The target is a bacterial HIT domain-containing protein.

Target sequence: MEKDNDCLYCQRNELQKSLMIEVCDLSASALFLFKEQSHPGRCVVAYKDHVNELFELSVEDRNAFMSDVCQVASAIKKAFGATKINYGAYSDKLAHLHFHIVPKYKNEFEFGGVFEMNPQKIFLSEDAYAEVISKIKANL

Starting nanobody, numbered sequentially along its chain: QVQLVESGGGLVQPGRSLRLSCAASGYTISGATNAWYRQAPGKQRELVASIWRSGITNYADSVKGRFTISRDNGKNTVYLQMNSLKPEDTAVYYCNVGRRKYWGQGTQVTVSS

Co-folded model of the target and the binder:
């Protein structure tokens, strides 16, 4: 007898804390800062409930979720001066509905290409993470 | 064509200071993430300091309070002020722009009695 999966977004477990930092709750979702910052300001927006696919949401719920995604994307672009935002919902291994919100900067790493899911290269100090979070919140 | 030229390295005694410079051409540093990395013999290259377009800075724990990253947009140059140098700061220091996209050739810093 075993649960079919341990969802890190539902449980906010140790694996979740190793990958990201809780920023705040939004209207229909939770906002996290991704700890790996090869793309300055990269965040994750996870739907509040365990839902596997975007198309499983009612029109109203989907609109609320996408409104949160748009709010975060706009805040990140403004806070960090991104040229473009990339949006990725890659849930093969973590079924809980979520988007990576990835700011990209012209003539910098991976502009014009596909963002790497787990680069494992750039991590910040605790003070730097706090400053990034403060700047994101100021623009929400 | 992007070119990054580091300067300011050398041999110094412990407790002294150095300022490294990275002059960029073919790229405008004010709109990008700028960073300094270092690599000691037999070690992997490690991030020392970075400064984002927004002005947010980040430092390795081993250099906090001693090193300061800055830039001069008018000279298109990035600096690393290194104070209270220790023998463990001995390394080749590399300038990096665009988070791993463009690298300089490196400048040697040696801290020794």
């Amino acid at each position: 007898m075993e649960k079919d999966n341990d969802c890190l977004y539902c449980q906010r477990n140790e694996l979740q804390k190793s990958l990201m930092i809780e920023v705040c709750d939004l209207s229909a979702s939770a906002l996290f800062l991704f700890k790996e910052q090869s793309h300055p300001g990269r965040c994750v927006v996870a739907y509040k409930d365990h839902v596997n696919e975007l198309f499983e949401l009612s029109v109203e719920d989907r609109n609320a979720f996408m409104s949160d995604v748009c709010q975060v994307a706009s805040a990140i672009k403004k806070a960090f001066g991104a040229t473009k935002i990339n949006y990725g919902a890659y849930s093969d291994k973590l079924a809980h509905l979520h988007f990576h919100i990835v700011p990209k900067y012209k003539n910098e790493f991976e502009f014009g290409g596909v963002f790497e899911m787990n680069p494992q290269k750039i991590f910040l100090s605790e003070d730097a993470y706090a400053e990034v979070i403060s700047k994101i919140k100021a623009n929400l | 064509q992007v070119q990054l030229v580091e300067s300011g390295g050398g041999l110094v005694q412990p407790g002294r200071s150095l300022r490294l410079s990275c002059a960029a051409s073919g790229y405008t540093i004010s709109g990008a993430t700028n960073a300094w990395y270092r690599q000691a013999p037999g070690k992997q290259r490690e991030l020392v300091a970075s400064i984002w377009r927004s002005g947010i800075t980040n430092y390795a724990d081993s250099v906090k309070g001693r090193f300061t990253i800055s830039r001069d947009n008018g000279k298109n140059t990035v600096y690393l002020q290194m104070n209270s140098l220790k023998p463990e700061d001995t390394a080749v220091y590399y300038c990096n722009v665009g988070r791993r996209k463009y690298w300089g050739q490196g400048t040697q810093v040696t801290v020794s009695s």

All structures and binding effects here are computed predictions, not measurements.

## Round 1: S54A

The binder's S54, in CDR2, rests against the target's K135. What is the net effect of S54A?

A predicted gain in binding, so the mutation enters the working design. A54 now meets the target's F80, as does the binder's I56, though binder residues N58 and R99 give up some contact. A plain methyl group probably suits that aromatic neighbour better than a hydroxyl does.

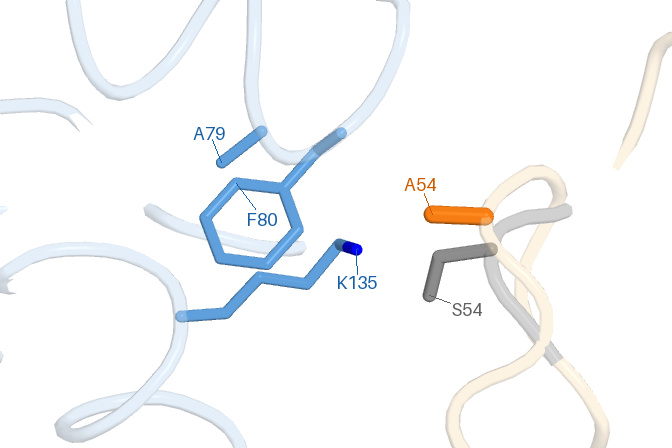
S54A near target residues F80 and K135, with the old side chain gray, the new one orange and the target blue. Only one of the repeated predictions is pictured each time, with dashes for its possible hydrogen bonds; the description keeps to bonds found in a majority of the models.

## Round 2: K101Q

The binder's K101, in CDR3, has no stable partner in the working design. Is K101Q worth making?

Probably not, as binding is predicted to fall. Q101 hydrogen-bonds to the backbone of the target's E108, and other contacts appear too, so the contacts don't explain the loss. K101 stays.

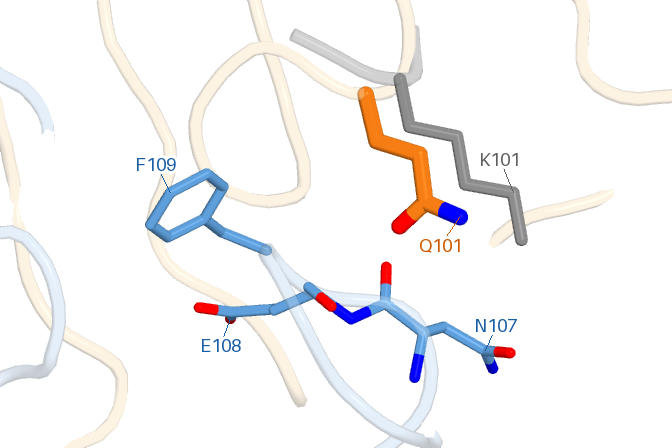
K101Q beside the target's N107, E108 and F109.

## Round 3: W52I+I56L

The binder's W52 nestles among the target's Q37, P40, F80, L124 and V132, while its I56 meets the target's F80, E131, V132 and K135. Is W52I+I56L likely to strengthen binding?

No, it is predicted to weaken it greatly, and no reliable bound structure emerges. Isoleucine probably cannot cover this largely hydrophobic patch as tryptophan does, though I56L may share the blame.

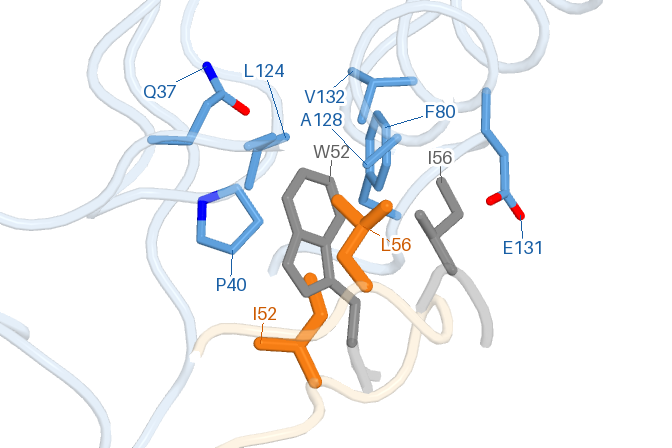
W52I+I56L among target residues including P40, F80, L124 and V132.

## Round 4: N58G

The binder's N58 lies against the target's L124 and A128 and hydrogen-bonds to its S125 backbone. What does N58G do to binding overall?

It brings a large predicted loss, with the binder's placement uncertain. Glycine has no side chain to pack or bond with, which likely removes an anchor.

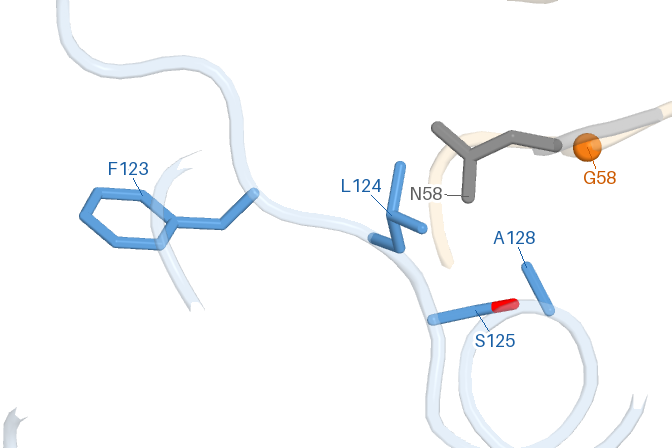
N58G laid onto the earlier design's pose, near the target's L124, S125 and A128.

## Round 5: R53K+A54G

The binder's R53 touches the target's G81 and hydrogen-bonds to its backbone, while binder residue A54 meets the target's F80. Would R53K+A54G pay off?

Probably not. Predicted binding drops sharply, and no trustworthy complex results. Glycine may cost the methyl contact and loosen the loop, but the two effects can't be separated.

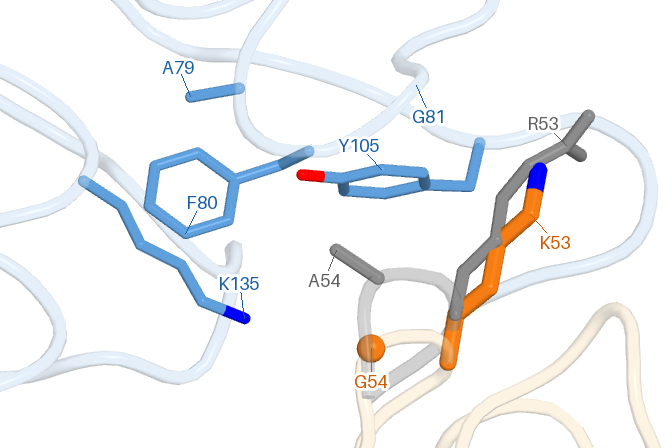
R53K+A54G near the target's F80, G81 and K135.

## Round 6: R53A

The working design still has R53 bonded to the target's G81 backbone. Should we expect R53A to strengthen binding?

Yes, a gain is predicted, and the mutation is kept. A53 only grazes the target's F80, so new contacts don't account for it. Perhaps holding a long, charged side chain here costs more than its hydrogen bond returns.

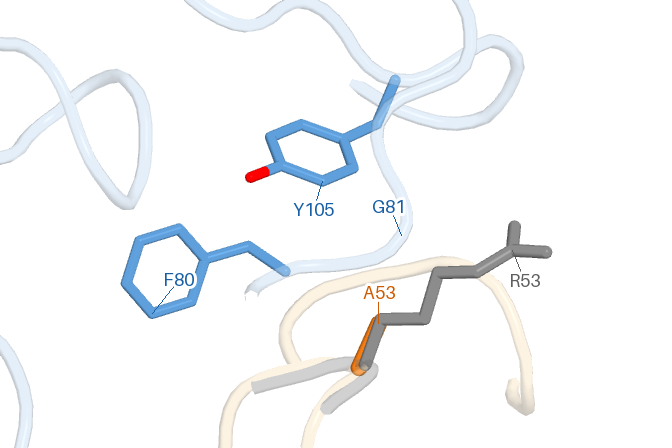
R53A beside the target's F80, G81 and Y105.

## Round 7: N58L

The binder's N58 still contacts the target's L124, A128 and S125 backbone. Where does N58L leave binding?

Far weaker, by prediction, with no dependable binding arrangement. Leucine is about asparagine's size, but its side chain cannot hydrogen-bond. Together with N58G, this suggests that the position needs the amide as well as the bulk.

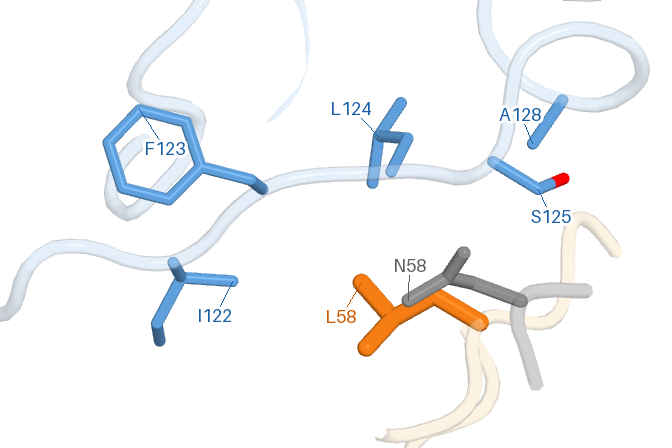
N58L near the target's L124, S125 and A128.

## Round 8: A32G+T57K

The binder's A32, in CDR1, leans on the target's E108, and its T57 just brushes the target's A128. Is A32G+T57K worth it?

Probably not. Binding is predicted to fall, and the pair is set aside. G32 and K57 make only faint contact, and the binder loses a hydrogen bond from T33 to the target's E108, along with W52's contact with the target's G41. Those losses may matter, but neither mutation can be singled out.

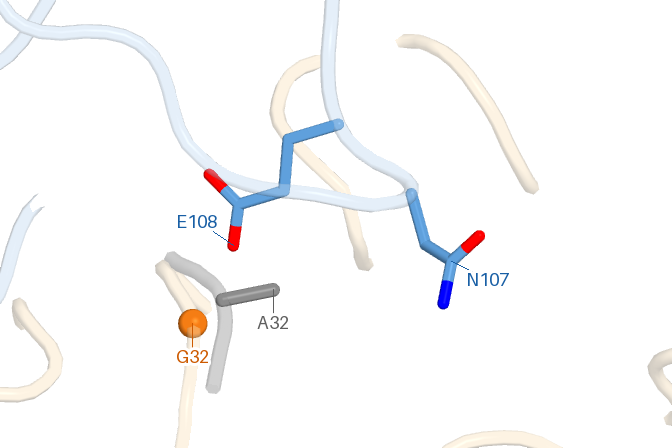
A32G beside the target's N107 and E108.

## Round 9: A54Y

The binder's A54 tucks against the target's F80. Is A54Y likely to tighten binding?

No, modelled binding is much weaker, and the binder can't be placed with confidence. A spot that accommodates a methyl group probably lacks room for a tyrosine ring.

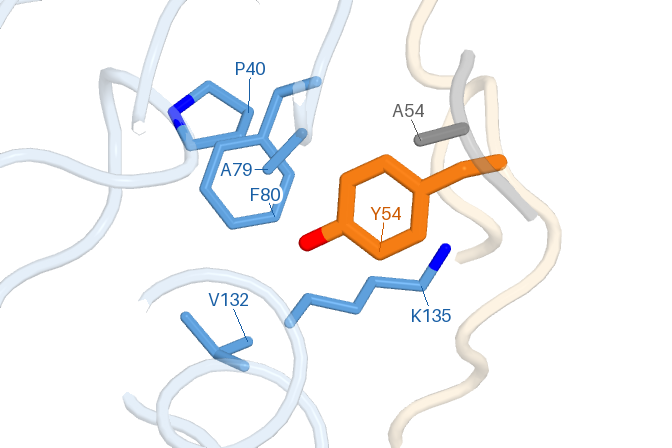
A54Y near the target's A79, F80 and K135.

## Round 10: T57K+R99V

The binder's T57 skims the target's A128. Its R99, in CDR3, touches the target's S38 and F109 and hydrogen-bonds to the S38 backbone. What is the net result of T57K+R99V?

A predicted gain, and both join the working design. K57 remains peripheral, while V99 keeps both packing partners without the hydrogen bond. The binder's T33 also loses a bond to the target's E108. A compact hydrophobe may fill position 99 more cheaply than a flexible arginine, though valine's contribution is not isolated.

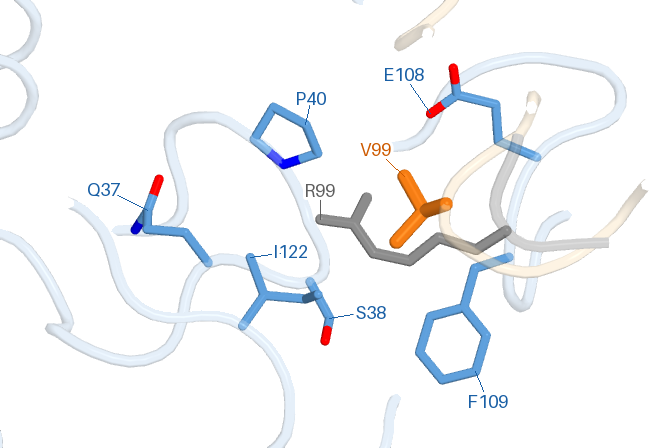
R99V among target residues including S38, P40 and F109.

## Round 11: W52F+A54P

The binder's W52 spans the target's Q37, P40, G41, F80, L124 and V132, and binder residue A54 shares F80 with it. Is W52F+A54P a good trade?

Probably not, with a steep drop in binding predicted. F52 holds only the target's P40, L124 and V132, and P54 makes scant contact. The backbone hydrogen bond between the binder's G98 and the target's F109 also disappears. The smaller ring and a proline-constrained loop could both contribute.

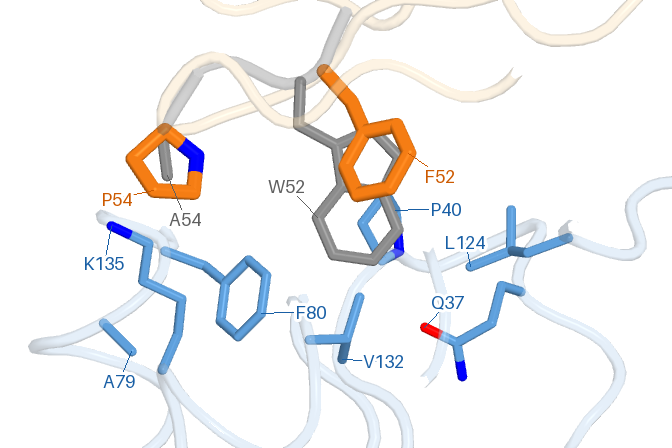
W52F+A54P near the target's P40, F80, V132 and K135.

## Round 12: Y102K

The binder's Y102 hardly reaches the target's N107. Is Y102K likely to improve binding?

No, it is expected to weaken it severely. K102 finds no lasting partner, the binder's Y27 lets go of the target's N107, and its G98 loses the backbone bond to the target's F109. The aromatic ring may support the binder's loops even though it does little directly.

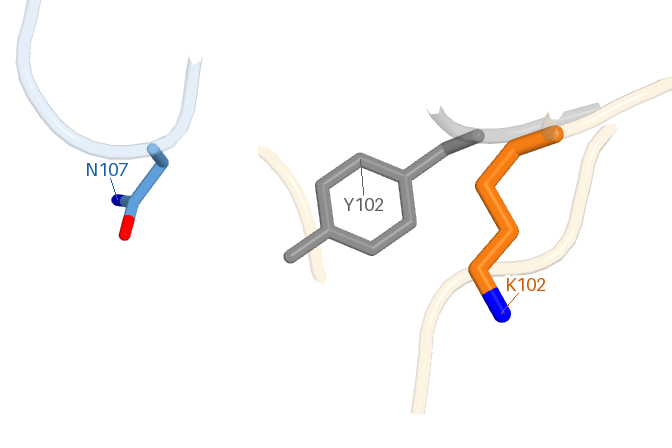
Y102K beside the target's N107.

## Round 13: W52F+A53R

The binder's W52 covers the patch around the target's P40 and F80, with its A53 at the edge. How does W52F+A53R change binding on balance?

The prediction is a net loss. R53 packs against the target's P40, F80 and Y105 and bonds to the F80 backbone, but F52 misses the target's G41 and F80. CDR1 also loses bonds to the target's N107 and E108. Round 6 favored alanine over arginine, so the smaller ring need not be the only cause.

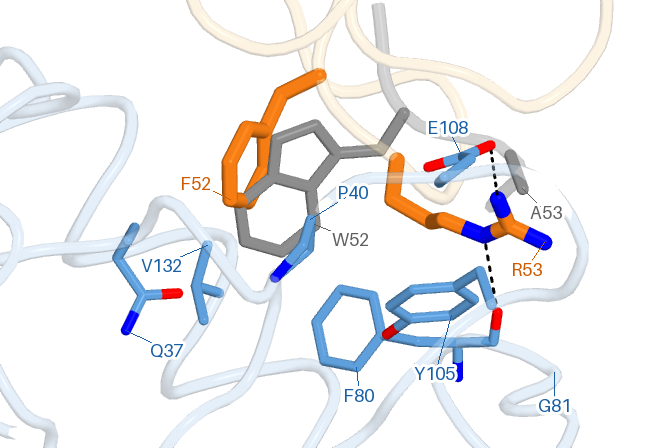
W52F+A53R near the target's P40, F80, Y105 and V132.

## Round 14: Y59R

The binder's Y59 makes glancing contact with the target's S125. Is Y59R worthwhile?

Not for binding, where little change is expected, so Y59 stays. R59 is just as marginal, probably because the position lies at the rim. The binder's T33 and R100 gain contacts without evident benefit.

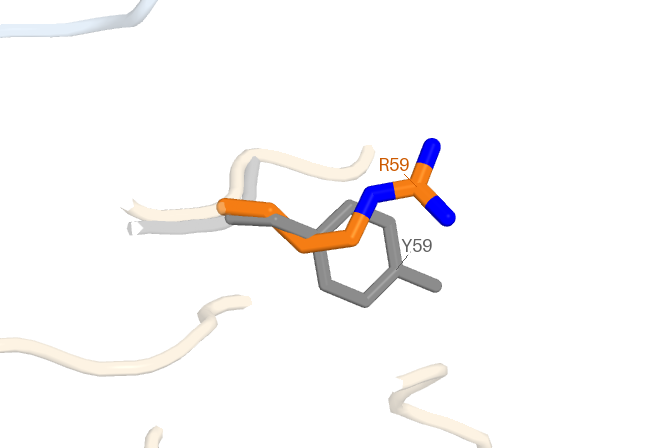
Y59R, with no target residue close enough to be drawn.

## Round 15: A53F

The binder's A53 lightly touches the target's F80. Is stronger binding likely with A53F?

No, computed binding is far weaker, with no convincing docked structure. Alanine now outperforms both arginine and phenylalanine here, which suggests that bulk is unwelcome.

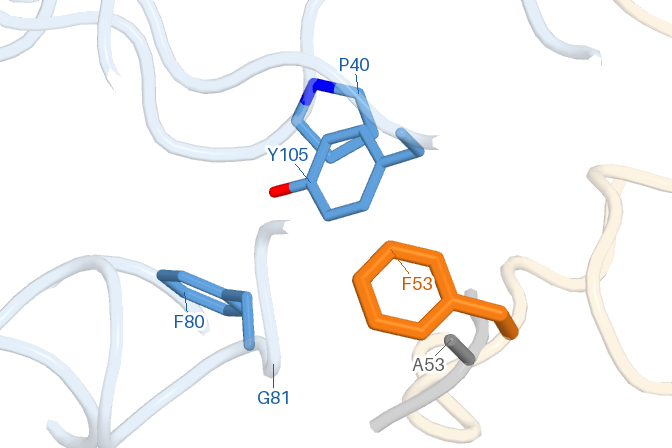
A53F near the target's P40, F80, G81 and Y105.

## Round 16: A32G+R100K

The binder's A32 rests on the target's E108, and its R100 sits near another positive charge, the target's K121. What is the overall effect of A32G+R100K?

A gain in predicted binding, and both are carried forward. K100 settles against the target's Q120 and I122. G32 nearly loses touch with the target's E108, while the binder's Y27 now packs there and shifts its hydrogen bond to it from the target's N107. Lysine, though still positive, may avoid the repulsion, and glycine may make room for Y27. Neither is tested alone.

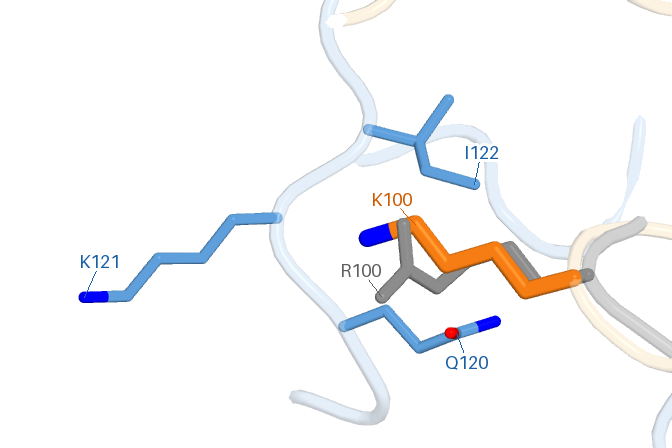
R100K beside the target's Q120, K121 and I122.

## Round 17: Y102F

The binder's Y102 still only grazes the target's N107. Is there anything to gain from Y102F?

Not for binding, which is predicted to stay about the same, so Y102 remains. F102 makes the same light contact. Set beside Y102K, this suggests that the ring matters more than the hydroxyl.

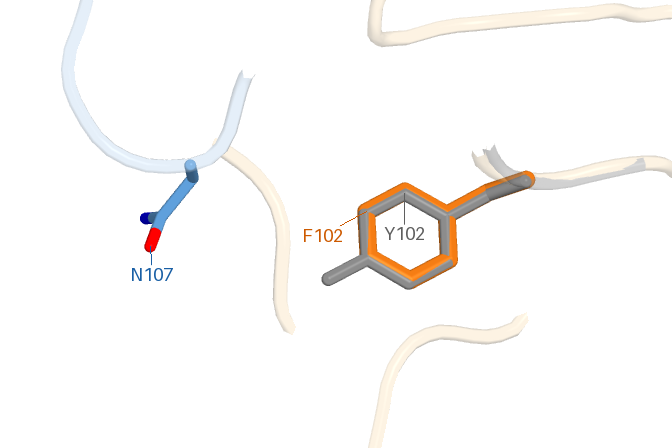
Y102F beside the target's N107.

## What this target wants

The best design carries A32G+R53A+S54A+T57K+R99V+R100K. It is predicted to bind far better than the starting nanobody, through a confidently modelled interface.

Final sequence: QVQLVESGGGLVQPGRSLRLSCAASGYTISGGTNAWYRQAPGKQRELVASIWAAGIKNYADSVKGRFTISRDNGKNTVYLQMNSLKPEDTAVYYCNVGVKKYWGQGTQVTVSS

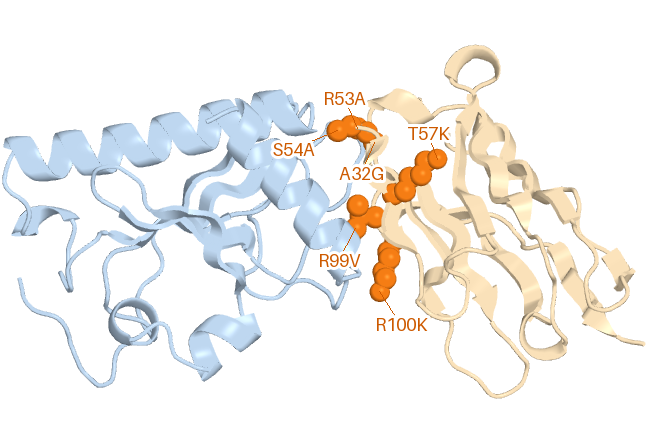
The final complex, with the target pale blue, the binder pale orange and the side chains that differ from the start as orange spheres.

The predictions favor a CDR2 that covers the target's P40, F80, L124 and V132 with a broad W52, supported by hydrophobic I56 and small alanines at 53 and 54. They also favor asparagine at binder position 58, hydrogen-bonded to the target's S125.

In CDR3, the favored design pairs G98's backbone with the target's F109, places compact V99 against the target's S38 and F109, and has lysines at 100 and 101 and an aromatic ring at 102. The binder's Y27 and T33 hydrogen-bond to the target's E108, and its framework K64 forms a salt bridge with the target's D127. The binder's G32, K57, V99 and K100 arrive in pairs, so their individual value is uncertain.

The predictions argue against large side chains at binder positions 53 and 54, glycine or leucine at 58, glutamine at 101 and lysine at 102. Every variant that shrinks W52 also loses predicted binding, though always alongside a second mutation.